# Nanobody designs against a virion structural protein

Target, virion structural protein: MAVGPYVTRATQMVDGGLALPAYDYVSNTYTGTNLTQSVYKLGGASGTTVATATMTYDSNDNLLTLTLE

Starting nanobody, numbered sequentially: EVQLLESGGGLVQAGDSLRLSCAASGRILGIVVTGWFRQAPGKEREFVAAILNLLDITYYADSVKGRFTISRDNAKNTVYLQMNSLKPEDTAIYYCAAAVEFSYEEFLNRGLADYWGQGTQVTVSS

Here is the predicted structure of the unmutated complex.
């Protein structure tokens, strides 16, 4: 199954809990059914990237790593 | 820097419940995993439970599955460990730990974290 990025747009700034600065837009990328990247932006889809989360999985689709830059 | 403050420990009877809290303060941006480890007298520190930020994923040591539940309250920057059906074998100092990068192998298996609390004692009498 091929999947492209999901785009989620927040209408207000959303606190990402302990991990994230303020953002109002998220672009998600999947490999198969696994979320492998989320790009968080402030200023909508054309705004400034404030964080990028990257995920890797084992052969059974269990999460191995989550990194935030 | 980040400070983790554990609370909720104490002396209880076998079969009782306790809830531990881990409150995070300071420069908390970037924390992606928070978890609990415990160390009993004469034993090595062992993994108990972990919860990810950003994803709805939790992990438990086999010895606590079904009895312990980890949860997070983002508004309070606090992670909880609900411990039910406590046994004398659960007696330990419980440490909160947090990291800015999650690796299953490093965090769960090797107990490597960026920040550690000072610990809270849980004693379960028979």
């Amino acid at each position: 199954m091929a999947v492209g990025p999901y785009v989620t747009r927040a209408t207000q700034m959303v606190d990402g809990g302990l991990a994230l600065p303020a953002y109002d837009y998220v672009s998600n990328t999947y490999t198969g059914t696994n979320l492998t990247q989320s790009v968080y932006k402030l200023g909508g889809a054309s705004g400034t990237t404030v964080a990028t989360a990257t995920m890797t999985y084992d052969s059974n689709d269990n999460l191995l790593t989550l990194t935030l830059e | 820097e980040v400070q983790l403050l554990e609370s909720g420990g104490g002396l209880v009877q076998a079969g009782d419940s306790l809830r531990l809290s881990c409150a995070a303060s300071g420069r908390i941006l970037g924390i992606v995993v928070t978890g609990w480890f415990r160390q009993a007298p004469g034993k090595e520190r062992e993994f108990v439970a972990a919860i990810l930020n950003l994803l709805d994923i939790t992990y438990y040591a086999d010895s606590v599955k079904g009895r312990f539940t980890i949860s997070r309250d983002n508004a309070k920057n606090t992670v909880y460990l609900q411990m039910n059906s406590l046994k004398p074998e659960d007696t330990a100092i419980y440490y909160c730990a947090a990291a800015v990068e999650f690796s299953y192998e490093e965090f769960l298996n090797r107990g490597l974290a960026d920040y550690w609390g000072q610990g809270t004692q849980v004693t379960v009498s028979s």

All structures and binding effects here were computed rather than measured, and they may be mistaken.

## 1. F102W

Introduced into the starting binder, F102W in CDR3 was a predicted setback for binding. Tryptophan kept the phenylalanine's contacts along target L63 to L66, including the backbone hydrogen bond to L66. However, binder L55 and I57 lost target L63, and binder Y104 lost its packing with target L64. The larger ring may have crowded its neighbours. The starting sequence remained the incumbent, the best design so far.

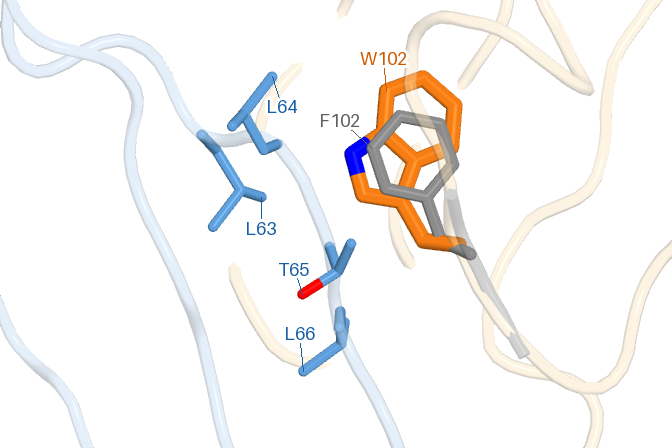
F102W beside target L63 to L66, with the old side chain gray, the new one orange and target residues blue. Only one of the repeated predictions is pictured each time, with dashes for its possible hydrogen bonds; the text goes by what most predictions agree on, which may be fewer bonds.

## 2. G30I

Our model suggested that G30I in CDR1 severely hindered recognition of the target. The glycine had made a backbone hydrogen bond with target A19, and with isoleucine no reliable bound arrangement emerged. Such a close approach of backbones may leave no room for a branched side chain. G30 stayed.

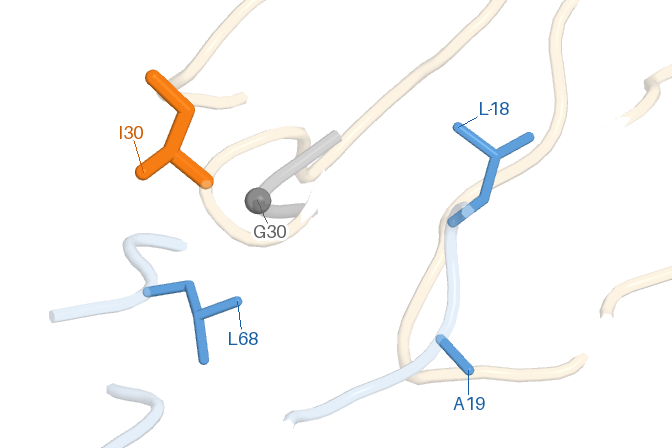
G30I with target L18, A19 and L68.

## 3. I28L and L29F

Binding after I28L and L29F, both in CDR1, was predicted to be weaker. Leucine at 28 lay against target L18 just as isoleucine had. Phenylalanine at 29 kept target L20 and reached P21, but lost the backbone hydrogen bond to L18. The contacts made position 29 the likelier culprit, though the edits were not tested apart. Neither was kept.

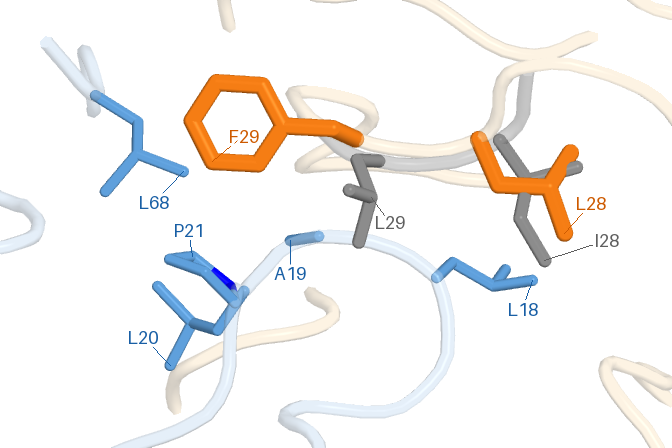
I28L and L29F with target L18, A19, L20 and P21.

## 4. I28T

In this binder, I28T was a roughly neutral change for predicted binding. Threonine, branched like isoleucine but smaller and more polar, still touched target L18. Binder I31 gained a backbone hydrogen bond to that residue and binder L55 reached target L66, without a net benefit. The incumbent stood.

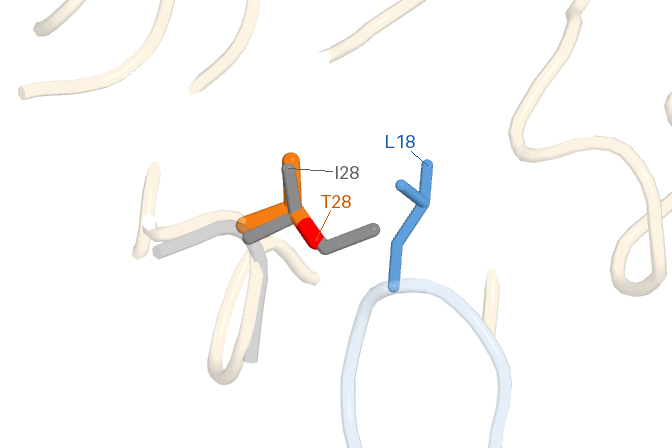
I28T beside target L18.

## 5. Y104R

The model suggested that Y104R in CDR3 enhanced recognition of the target. Arginine preserved the tyrosine's packing and backbone hydrogen bond with target L64. It added a salt bridge to target D58 and a hydrogen bond to the backbone of target L63, although binder F102 lost touch with L64. Arginine suits such a spot because its aliphatic stem can lie along a leucine while its charged tip reaches polar partners. This design became the incumbent.

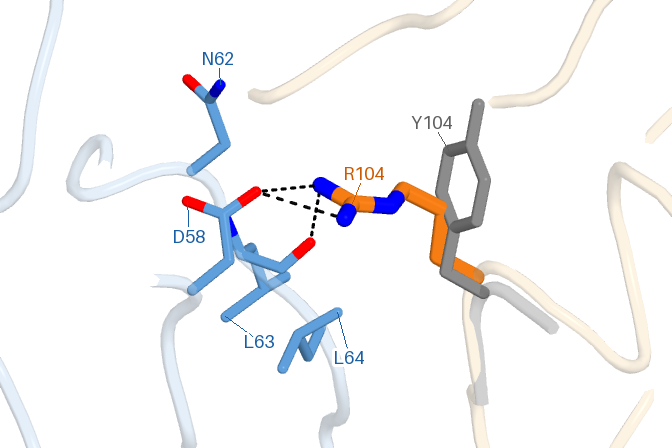
Y104R with target D58, N62, L63 and L64.

## 6. L29P and L54I

Binding after L29P in CDR1 and L54I in CDR2 was expected to be stronger. In the incumbent, binder L29 had rested against target L20 and P21; proline held both and added A19. Isoleucine at 54 kept target A19, L20 and L68 and added L66.

Around them, binder I31 gained a backbone hydrogen bond to target A19, binder L55 met target L66, and F102 recovered target L64, while binder L55 and I57 let go of target L63. Proline may have steadied CDR1 while isoleucine fitted the leucine-rich surface better, but the credit could not be divided. Both edits were carried forward.

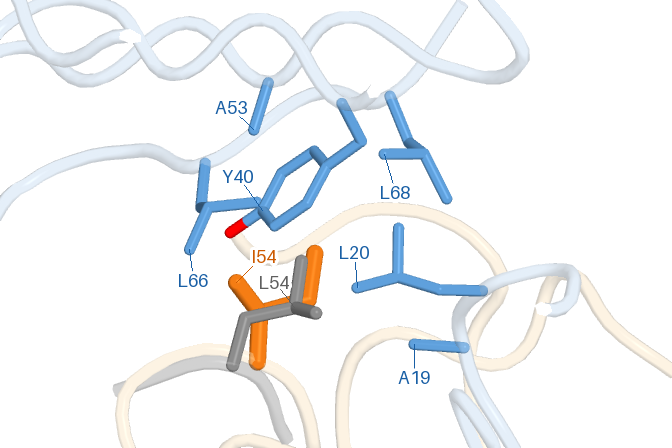
L54I with target A19, L20, L66 and L68.

## 7. E101R and S103Q

Introduced together into CDR3, E101R and S103Q left predicted binding about the same. Glutamate had lain against target T67, whereas arginine only grazed L66 and T67. Glutamine settled against target T65, which serine had merely brushed. Binder I57 regained target L63 and F102 lost target L64. These small gains and losses may have cancelled, and the incumbent was retained.

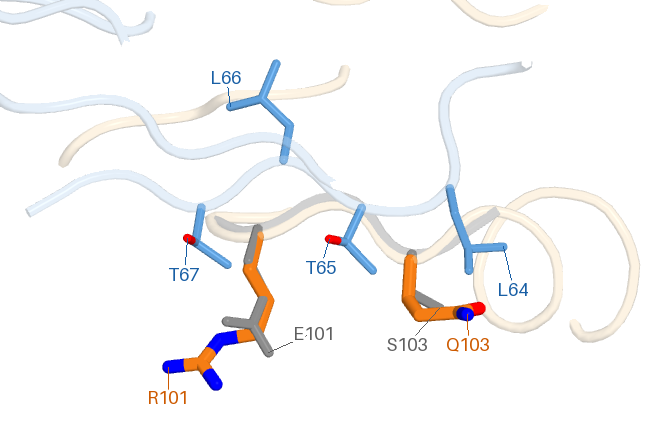
E101R and S103Q along target L64 to T67.

## 8. P29R and R104Y

Our model suggested that P29R with R104Y greatly hindered recognition. Arginine at 29 touched target L20 and P21 but not A19. Tyrosine at 104 kept its hold on target L64 but gave up the D58 salt bridge and the hydrogen bond to the L63 backbone. Binder I54 also lost target L20, while I57 picked up L63. With both CDR1 and CDR3 losing contacts, either edit could have contributed. Both were dropped.

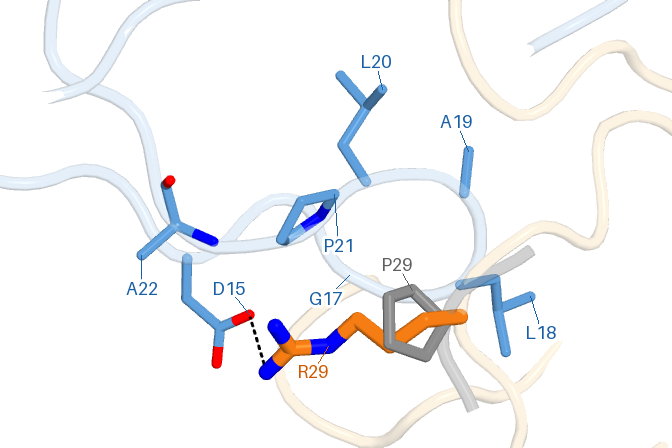
P29R beside the target loop that includes L18, A19, L20 and P21.

## 9. I28T

Binding after I28T, now made in the incumbent from design 6, was predicted to be weaker. Either side chain touched target L18 and nothing else shifted, so the contacts did not explain the loss. Since the same edit had been neutral in design 4, its cost appeared to depend on the rest of the binder. I28 stayed.

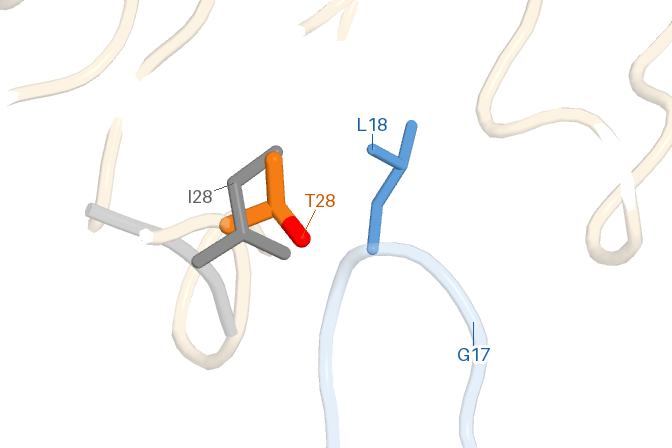
I28T with target G17 and L18.

## 10. R104Y

Introduced alone, R104Y was a setback for modelled binding. The contacts with target L64 survived, but the salt bridge to D58 and the hydrogen bond to the L63 backbone disappeared. This mirrored design 5 and supported the value of arginine's polar tip. The drop was smaller than in design 8, implying that P29R had carried a cost of its own. R104 was retained.

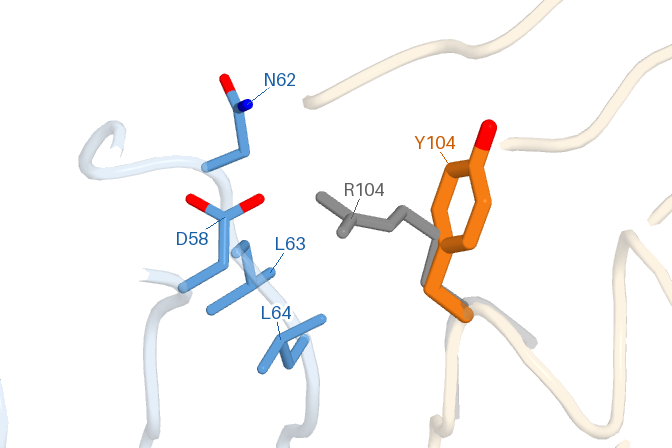
R104Y with target D58, N62, L63 and L64.

## 11. I57K and V100R

The model suggested that I57K in CDR2 with V100R in CDR3 enhanced recognition. Isoleucine at 57 had only skimmed target L63, and lysine made no lasting contact. Neither valine nor arginine at 100 engaged the target steadily, and binder F102 lost target L64. The contacts therefore did not account for the gain. Added positive charge might complement the target's net negative charge, but that was conjecture. The pair joined the incumbent.

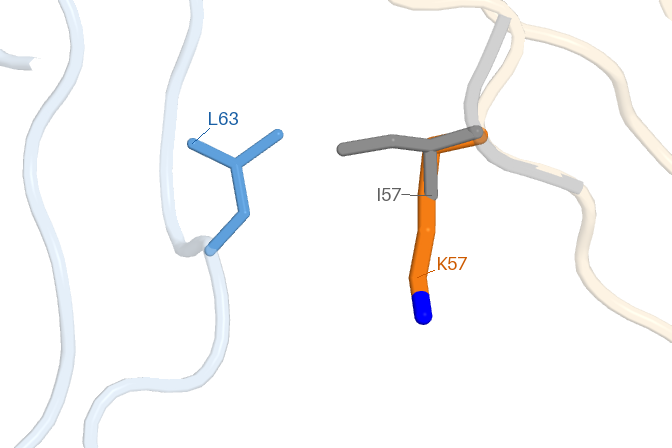
I57K near target L63.

## 12. L55F

Binding after L55F in CDR2 was computed to be about the same. Leucine had touched target L66, and the phenyl ring extended to target L35 and M55 as well. Meanwhile, binder I54 lost target L68. The extra hydrophobic reach may have been offset by poorer seating next door. The incumbent kept its leucine.

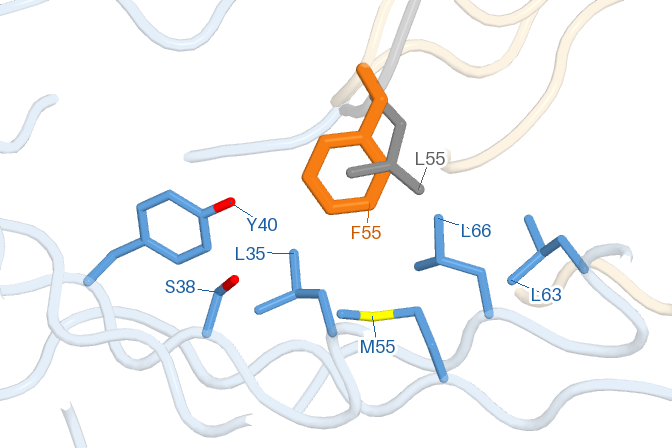
L55F with target L35, Y40, M55 and L66.

## 13. I28F and N53T

In this binder, I28F together with N53T in CDR2 was a large predicted setback. Phenylalanine at 28 failed to hold target L18, whereas threonine at 53 touched it as asparagine had. Binder P29 lost target P21, and binder I54 lost target A19 and L68. A bulky ring may have unsettled the packing around this target loop, though a contribution from N53T could not be excluded. Neither edit was kept.

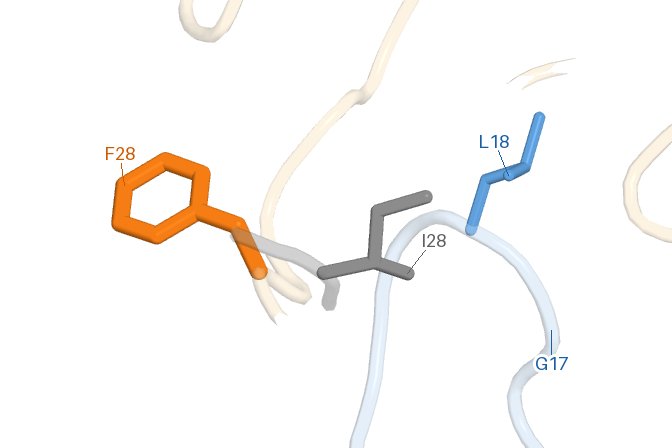
I28F with target G17 and L18.

## 14. P29M and F102W

Our model suggested that P29M with F102W strongly hindered recognition. Methionine, like arginine before it, kept target L20 and P21 but lost A19. Tryptophan preserved the contacts of F102 and added target L64, yet binder L55 came away from target L66. F102W had already done poorly alone in design 1, so both edits may have counted. The incumbent stood.

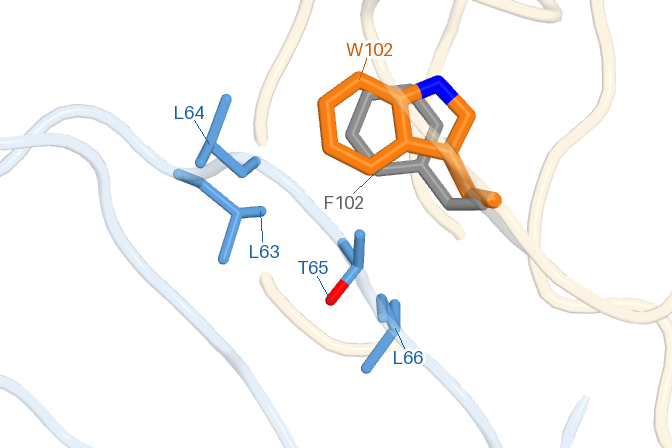
F102W along target L63 to L66.

## 15. P29G and I31W

Binding after P29G and I31W in CDR1 was predicted to be much weaker. Glycine formed a backbone hydrogen bond with target L18 but surrendered proline's packing against A19, L20 and P21. Tryptophan at 31 kept the isoleucine's packing and backbone hydrogen bond with L18. Binder A24 gained contact with that leucine as binder N53 lost it. A looser CDR1 was a plausible cause, although the tryptophan's bulk may also have mattered. Both edits were discarded.

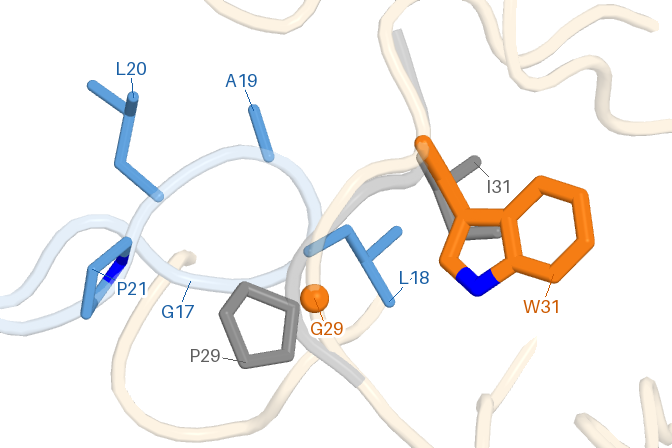
P29G and I31W with target G17 to P21.

## 16. I28L and S103G

Introduced as a pair, I28L and S103G were essentially neutral for predicted binding. Leucine maintained the contact with target L18, and glycine, like serine, lay only at the fringe of target L64 and T65. Both positions seemed to tolerate these modest changes, which added to the suspicion on L29F in design 3. The incumbent was unchanged.

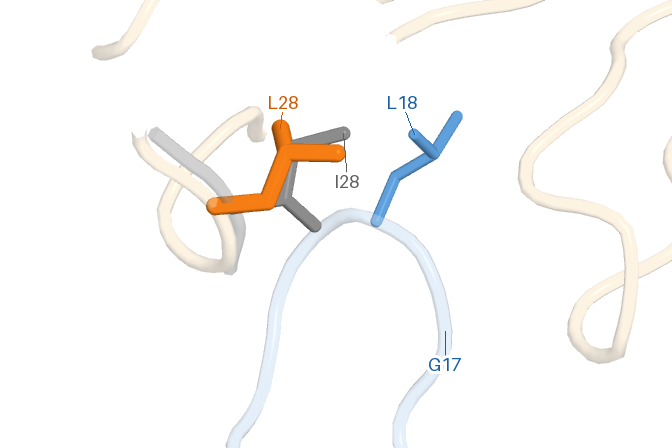
I28L with target G17 and L18.

## 17. I54G and L55M

The model suggested that I54G with L55M in CDR2 severely hindered recognition. Binder I54 had spanned target A19, L20, L66 and L68, with binder L55 also against L66. After the edits, the complex could not be modelled with confidence. Removing the side chain that bridged the target's loop and strand was the likelier cause, but the methionine was not tested separately. Neither was kept.

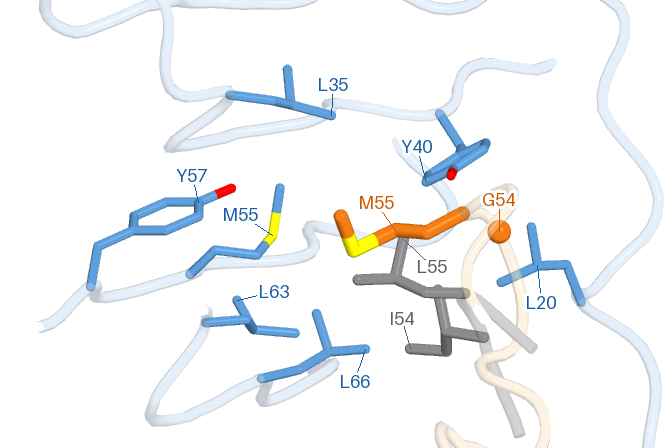
I54G and L55M with target L20, L35, M55, L63 and L66.

## What the predictions favor

The best design overall was design 11, carrying L29P, L54I, I57K, V100R and Y104R. Its predicted binding was far better than that of the start, with a confidently modelled interface.

Final sequence: EVQLLESGGGLVQAGDSLRLSCAASGRIPGIVVTGWFRQAPGKEREFVAAILNILDKTYYADSVKGRFTISRDNAKNTVYLQMNSLKPEDTAIYYCAAAREFSREEFLNRGLADYWGQGTQVTVSS

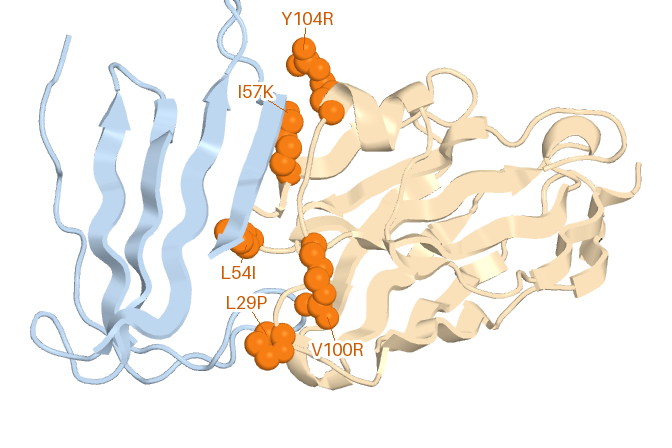
The final complex, with the target pale blue, the binder pale orange and the side chains that differ from the start as orange spheres.

Along the target loop from L18 to P21, the predictions favored a compact CDR1: isoleucine or leucine at binder 28, proline at 29 and glycine at 30, with the backbones of G30 and I31 hydrogen bonded to the target. Between that loop and target L66 and L68, they favored a branched hydrophobic residue at binder 54, supported by V32 and by leucine or phenylalanine at 55.

Along target L63 to L66, they favored phenylalanine at binder 102 and arginine at 104, both making backbone hydrogen bonds to the strand. The arginine, which also reached target D58, was the best isolated gain. Basic residues at binder 57 and 100 helped as a pair without steady contacts, while 101 and 103 appeared tolerant.

The single edits to avoid were isoleucine at binder 30, tryptophan at 102, a return to tyrosine at 104 and, in the improved binder, threonine at 28. Designs with an aromatic ring at 28, 29 or 31, any replacement of P29, or glycine at 54 also fared poorly, though those edits always came with a second change.